The target was phosphatidylinositol kinase from Bacteroidota.

Target sequence: MRKAIVYCHDTEAGLLEESTPGRGYTFTYDKQYMMDRTHDPVSLTMPFREEPYQSGYLFPVFTNMLPEGANRKIVCRSWRLDEKDFFGLLLKIATHDTIGAITVKEVES

Starting minibinder: MTREEIVEILTPIFEILFEANWGYYKRRFKEFLKDQGFPPNTPYSSPAFSYFKDLEKDKFLHKEYRKIRQ

In silico complex, binder last:
């Protein structure tokens, strides 16, 4: 099981969890984050709700942050990462100093 | 106009464009299969195809949302 705190514009937005490597994902919005009407959802396809989101694949908003094609191969080779380990790639790439609104920080398990 | 209203408007538009540009999306699906390590003959009935379409929809929605909000 791996976990990451997801930030949107440097504010804690929720918790992303991988229950089964590569196959089981849960995203739960932080309640305080949702209550502030100035905050944006992490994705247009994941509106605010209290019920956790569940998916067999990493949620599109995160997968679409990852490098594709030749760039993916270069990154995975450089960091000795499995190209099929999207969550592992996310943890390496989407730390602080990304150019997007969303960053993640691994939570020790 | 709320984000949900915008998504409701854009979702059927994405479906139309996805069908209208099927040749392009077939090529992108082949690339996706190769990048993700799925078999090249993965059928369109597979969860992998549904996931691919969700990825493309997410890209489309965010791209169009930015244009509307500019």

All structures, and all gains, losses and ties in binding, were computed rather than measured.

The first design changed glutamine 36 to arginine in the binder's first helix, where glutamine had rested against target Phe86. Binding was expected to be stronger than at the start, and this became the working design. Arginine kept the Phe86 contact despite the like charge of target Arg72 nearby. Binder Asp35 gained a salt bridge to Arg72, which may explain the improvement.

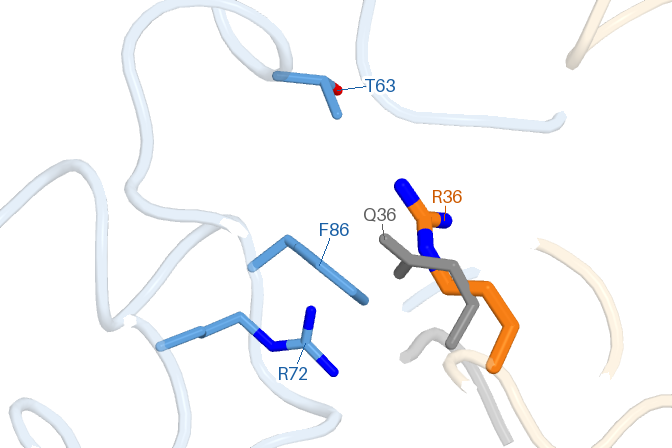
Glutamine 36 (gray) to arginine (orange), with target Thr63, Arg72 and Phe86 (blue). Each close-up shows one of several predicted models, with close polar atoms joined by dashes; the text goes by what most predictions agree on, which may be fewer bonds.

Next came valine 7 to leucine in the first helix, with tyrosine 51 to phenylalanine and leucine 55 to methionine in the second. On the target, valine had touched Leu44, leucine had touched Pro60 and Thr63, and tyrosine had hydrogen-bonded to Thr63 and the Leu58 backbone. Predicted binding was far weaker than the working design's. Packing survived, but phenylalanine, lacking a hydroxyl, lost those hydrogen bonds, a plausible cause that was not isolated.

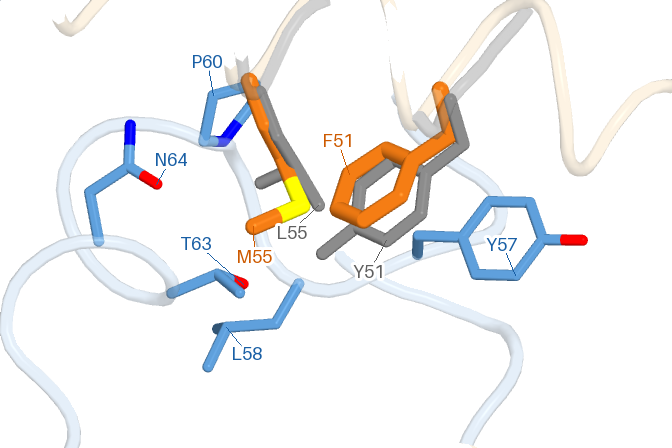
Tyrosine 51 to phenylalanine and leucine 55 to methionine, near target Leu58, Pro60 and Thr63.

Tyrosine 51 to leucine removed both that hydroxyl and the ring lying against target Tyr57 and Pro60. The modelled binder held far less tightly. Leucine reached only Tyr57, suggesting that a small hydrophobic group could not replace tyrosine's length and polar tip.

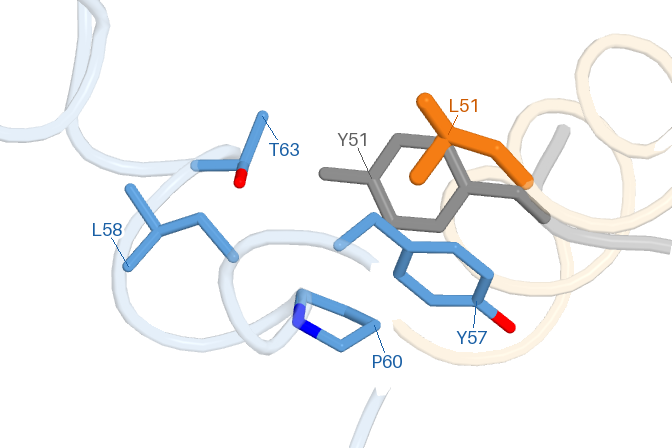
Tyrosine 51 to leucine, near target Tyr57, Leu58, Pro60 and Thr63.

Tyrosine 51 to tryptophan put a larger ring among the same neighbors. Binding was expected to weaken. Tryptophan bonded to the target's Leu58 backbone and reached Phe86, but lost the Thr63 hydrogen bond and Pro60 contact. Retaining some hydrogen bonding probably softened the loss.

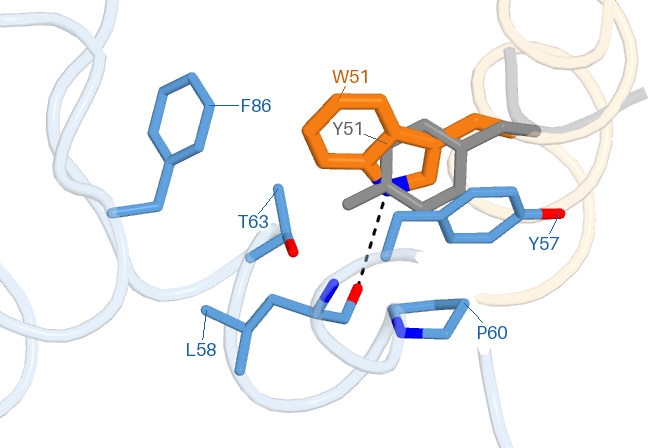
Tyrosine 51 to tryptophan, near target Leu58, Thr63 and Phe86.

Aspartate 58 to tyrosine replaced a second-helix residue that touched target Pro60 and hydrogen-bonded to Ser43 and Asn64. Computed binding fell far below the working design's. No reliable arrangement of the complex emerged; presumably the bulky ring did not fit a site suited to a small carboxylate.

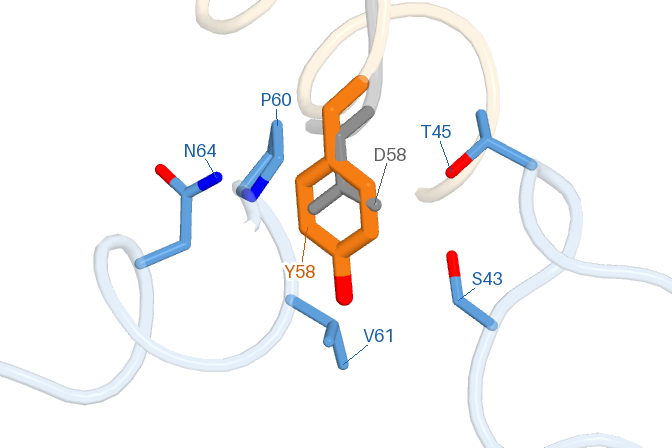
Aspartate 58 to tyrosine, near target Ser43, Pro60 and Asn64.

Another design combined arginine 3 to lysine, leucine 55 to glutamate and leucine 61 to phenylalanine. Arginine had paired with target Asp40 and touched Pro41 and Leu44. Binder Leu55 had met target Pro60 and Thr63, while binder Leu61 only grazed target Leu44 and Thr45. The variant was predicted to bind far less tightly. Its placement was uncertain, so contacts could not identify the cause.

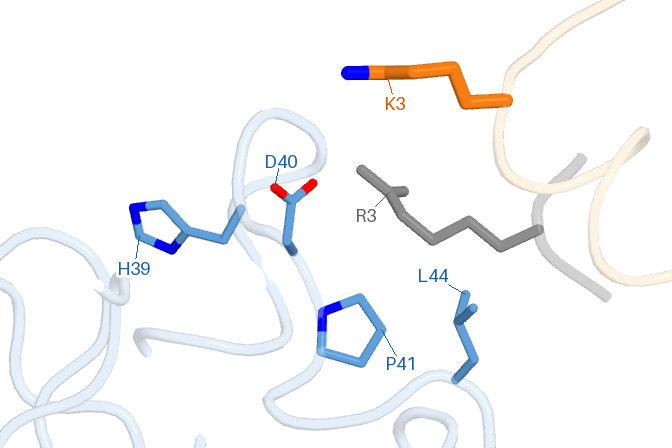
Arginine 3 to lysine, overlaid on the earlier pose near target Asp40, Pro41 and Leu44.

Glutamate 56 to leucine altered a second-helix position with no lasting target contact. Stronger binding was expected, and the swap joined the working design. Leucine made no lasting contact either, although binder Tyr51 gained packing against target Leu58. Any benefit was probably indirect, and the contacts did not establish how it arose.

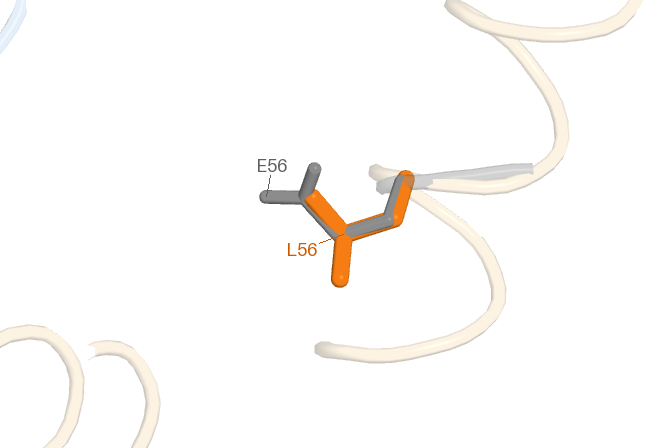
Glutamate 56 to leucine, with no target residue close enough to show.

Arginine 36 to lysine came with lysine 59 to arginine and tyrosine 65 to tryptophan, both in the second helix. The old residues had contacted, respectively, target Phe86, Asn64 with Glu68, and Leu44. Predicted binding was weaker than the working design's. Binder Lys36 paired with target Glu68 and binder Arg59 hydrogen-bonded to target Asn64, but binder Asp35 lost its salt bridge to target Arg72. That loss may have outweighed the gains.

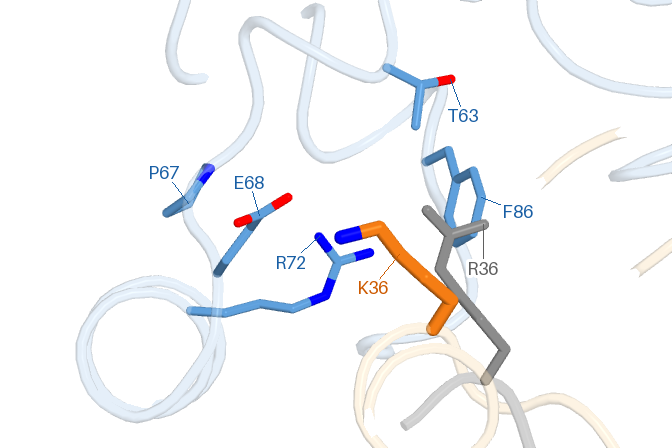
Arginine 36 to lysine, near target Glu68, Arg72 and Phe86.

Arginine 36 to leucine, leucine 55 to methionine and leucine 61 to glutamate together altered the contacts with target Phe86, Pro60 and Thr63 and the fringe near Leu44. The modelled binder held far less tightly. It could not be placed reliably, leaving each swap's role unknown.

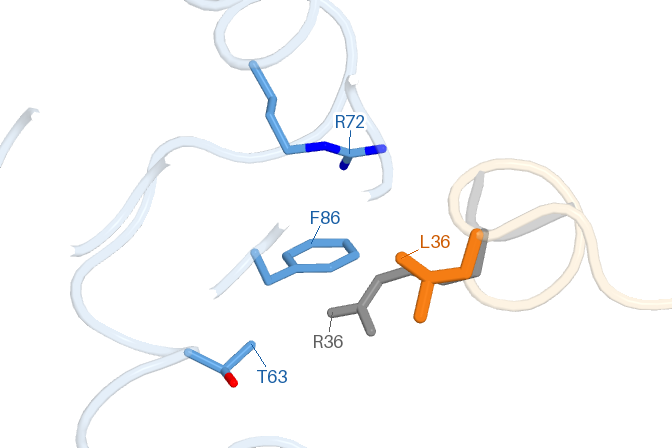
Arginine 36 to leucine, overlaid on the earlier pose near target Arg72 and Phe86.

Arginine 36 to asparagine and leucine 55 to lysine, at the contacts with target Phe86, Pro60 and Thr63, were joined by histidine 62 to asparagine. That second-helix histidine had touched target Ser43 and bonded to the Leu44 backbone. Binding was expected to be far weaker. New salt bridges formed, including binder Lys55 to target Glu68, but binder Asp35 lost its bridge to target Arg72. That loss and reduced packing at position 55 possibly contributed.

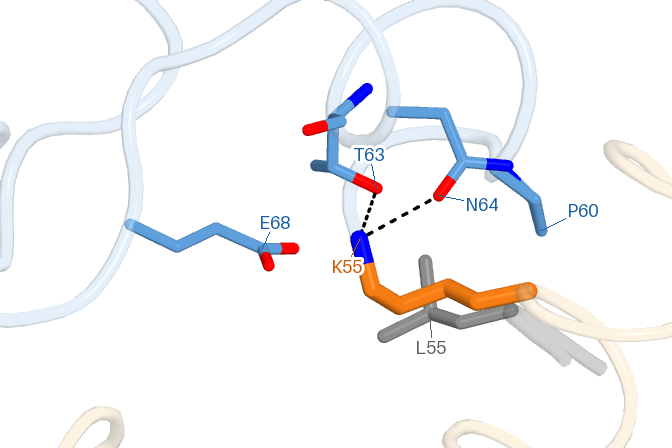
Leucine 55 to lysine, near target Pro60, Thr63, Asn64 and Glu68.

Leucine 55 to isoleucine changed the branching of the side chain against target Pro60 and Thr63. Computed binding was on par with that of the working design, which kept leucine. The packing and the backbone hydrogen bond to target Asn64 persisted, suggesting that either hydrophobic shape fitted.

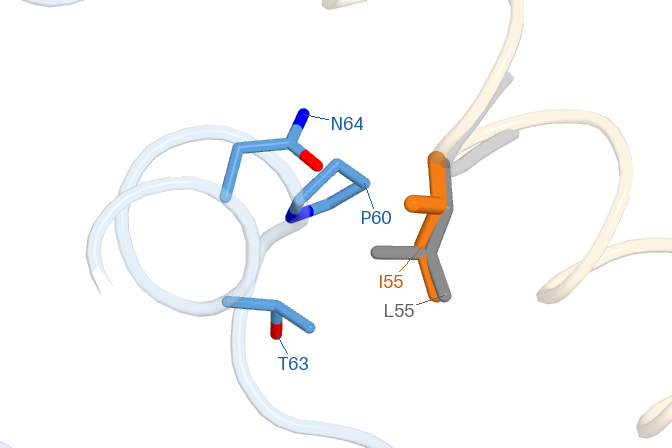
Leucine 55 to isoleucine, near target Pro60, Thr63 and Asn64.

Aspartate 35 to glutamate lengthened a first-helix residue that held target Arg72 through a salt bridge and a backbone hydrogen bond. The variant was predicted to bind less tightly. Only the salt bridge remained, so geometry apparently mattered as well as charge.

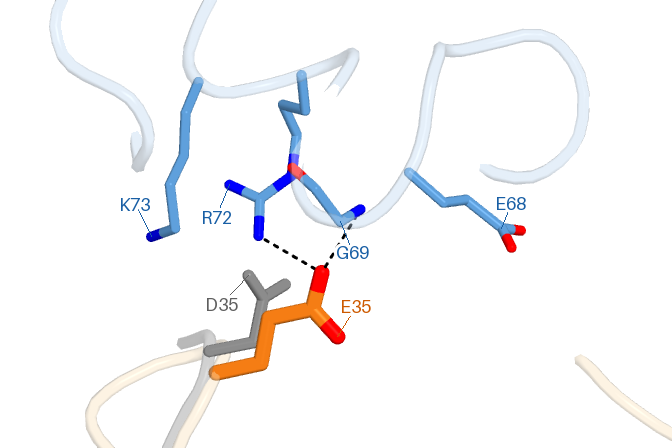
Aspartate 35 to glutamate, near target Arg72 and Lys73.

Glycine 37 to tryptophan changed a binder loop residue that just brushed target Lys84. Far weaker binding was expected. No dependable pose was found; perhaps the loop needed glycine's backbone freedom or lacked room for the ring.

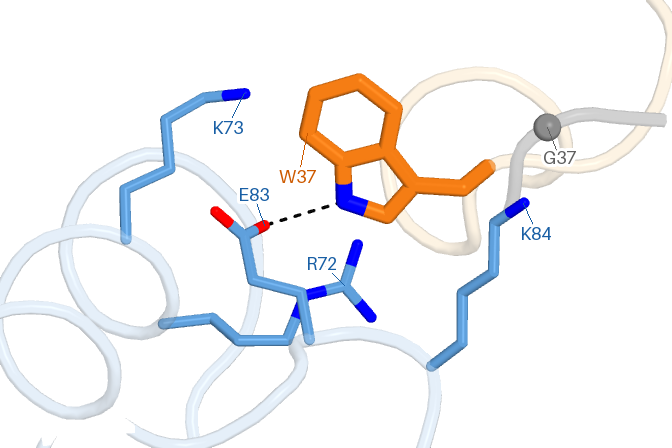
Glycine 37 to tryptophan, near target Arg72, Glu83 and Lys84.

Leucine 55 to lysine was then tried alone, at the contact with target Pro60 and Thr63. Modelled binding fell below the working design's. Lysine hydrogen-bonded to target Thr63 and Asn64 and paired with Glu68, but stopped packing against Thr63. The new bonds probably failed to repay the lost packing and the cost of drawing a charge out of water.

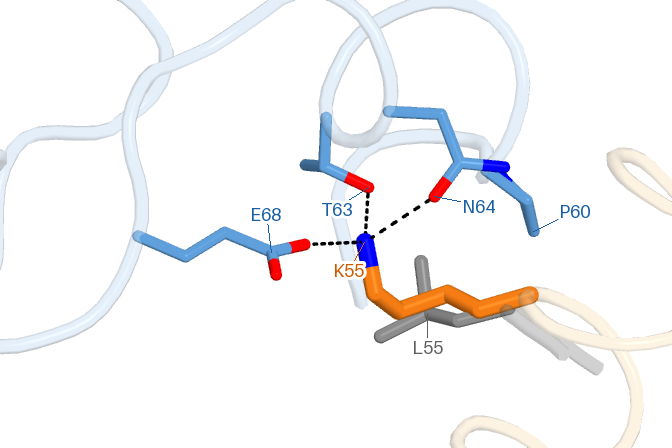
Leucine 55 to lysine, beside target Thr63, Asn64 and Glu68.

Tyrosine 51 to tryptophan returned, now alongside binder Leu56. Tyrosine had lain against target Tyr57, Leu58 and Pro60, hydrogen-bonding to Leu58 and Thr63. The binder was again predicted to hold less tightly. The Thr63 hydrogen bond and Pro60 contact vanished as before, strengthening the inference that they mattered.

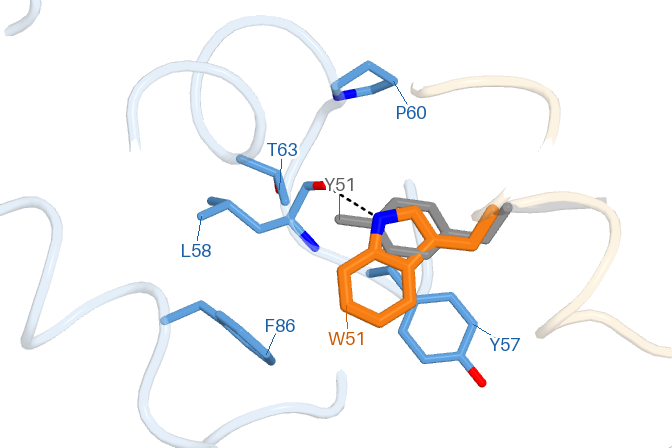
Tyrosine 51 to tryptophan, beside target Tyr57, Pro60, Thr63 and Phe86.

Arginine 36 to histidine, leucine 55 to arginine and histidine 62 to asparagine replaced residues facing, respectively, target Phe86, Pro60 with Thr63, and Ser43 with Leu44. Binding was expected to be far weaker. Those contacts persisted and binder Arg55 paired with target Glu68, though binder Tyr51 lost packing against target Leu58. The contacts did not explain so large a drop.

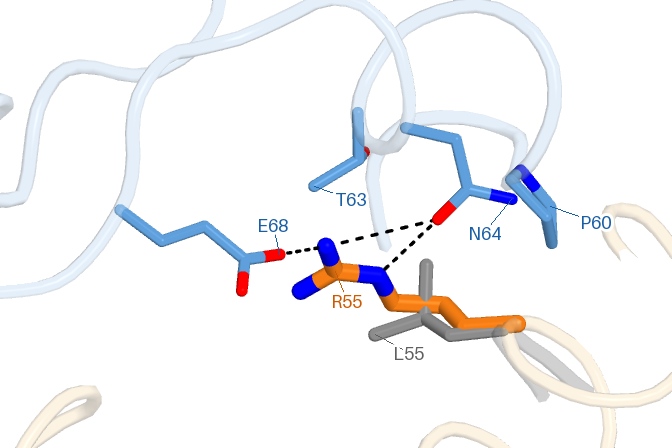
Leucine 55 to arginine, near target Pro60, Thr63, Asn64 and Glu68.

Leucine 55 to arginine alone isolated the swap facing target Pro60 and Thr63. Computed binding was far weaker than the working design's. Like lysine, arginine traded Thr63 packing for hydrogen bonds and a bridge to target Glu68. A long, charged side chain seemed ill suited here and could have accounted for the preceding loss.

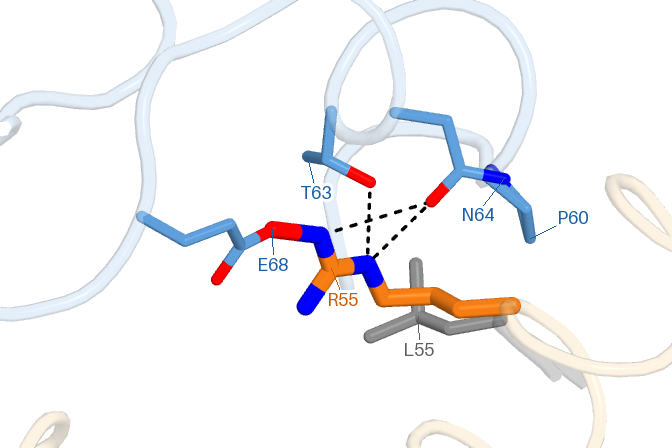
Leucine 55 to arginine, beside target Thr63, Asn64 and Glu68.

Tyrosine 65 to phenylalanine removed the hydroxyl from a ring resting on target Leu44. The modelled binder held about as tightly, and the working design kept tyrosine. Phenylalanine preserved the contact, suggesting that this hydroxyl was dispensable.

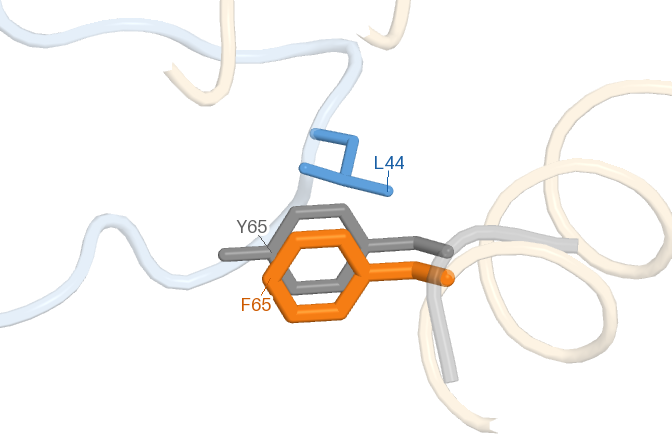
Tyrosine 65 to phenylalanine, near target Leu44.

Leucine 55 to isoleucine, lysine 59 to arginine and histidine 62 to asparagine were combined along the second helix. On the target, leucine had met Pro60 and Thr63, lysine Asn64 and Glu68, and histidine Ser43 and Leu44. Stronger binding was expected, and all three swaps entered the working design. Isoleucine preserved the packing, while arginine and asparagine added hydrogen bonds to target Asn64 and Ser43, respectively. Binder Asp58 settled against target Thr45 and Val61, and binder Arg69 paired with target Asp40. The richer polar network probably helped, though no single swap could be credited.

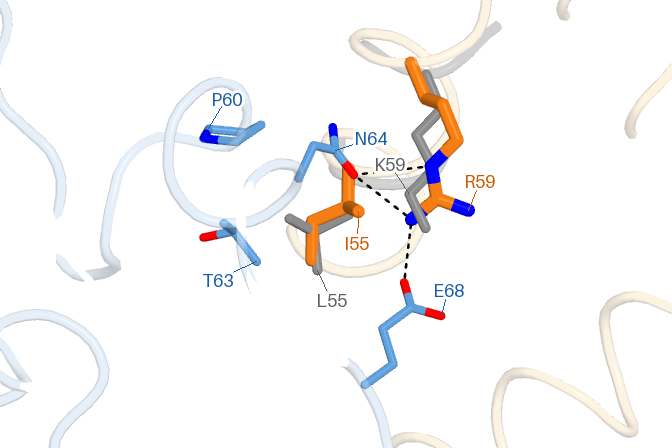
Leucine 55 to isoleucine and lysine 59 to arginine, near target Pro60, Thr63, Asn64 and Glu68.

That design, carrying Arg36, Ile55, Leu56, Arg59 and Asn62, was the best overall, with a confidently modelled interface and far stronger predicted binding than the start.

Final sequence: MTREEIVEILTPIFEILFEANWGYYKRRFKEFLKDRGFPPNTPYSSPAFSYFKDILKDRFLNKEYRKIRQ

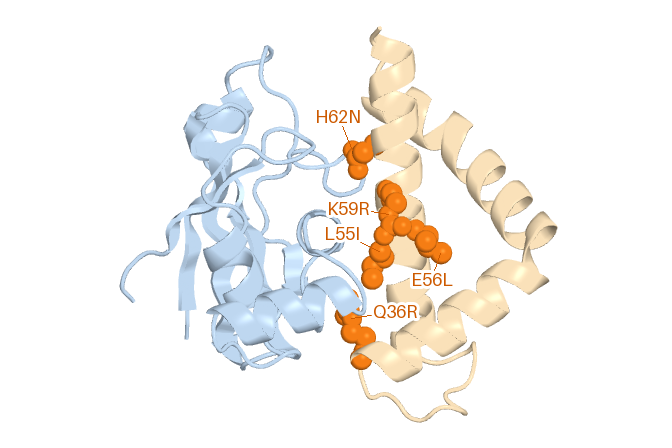
The final complex, with the target pale blue, the binder pale orange and changed side chains as orange spheres.

For this target, the predictions favored a binder built around its second helix: Tyr51 hydrogen-bonding to target Leu58 and Thr63, leucine or isoleucine at 55 against target Pro60 and Thr63, and a compact Asp58 bonding to target Ser43 and Asn64. Around that core they favored Asp35 facing target Arg72, Arg36 on target Phe86, and leucine at 56. Binder Arg59 and Asn62 were favored as polar partners in combination with Ile55, and either tyrosine or phenylalanine at 65 covered target Leu44. Binder Arg3 and Val7 also met Leu44, but were never changed alone.

The predictions argued against bulky rings at binder positions 37 and 58, a longer acid at 35, and every tested replacement for Tyr51. They also disfavored charge at 55, even when it brought a new salt bridge.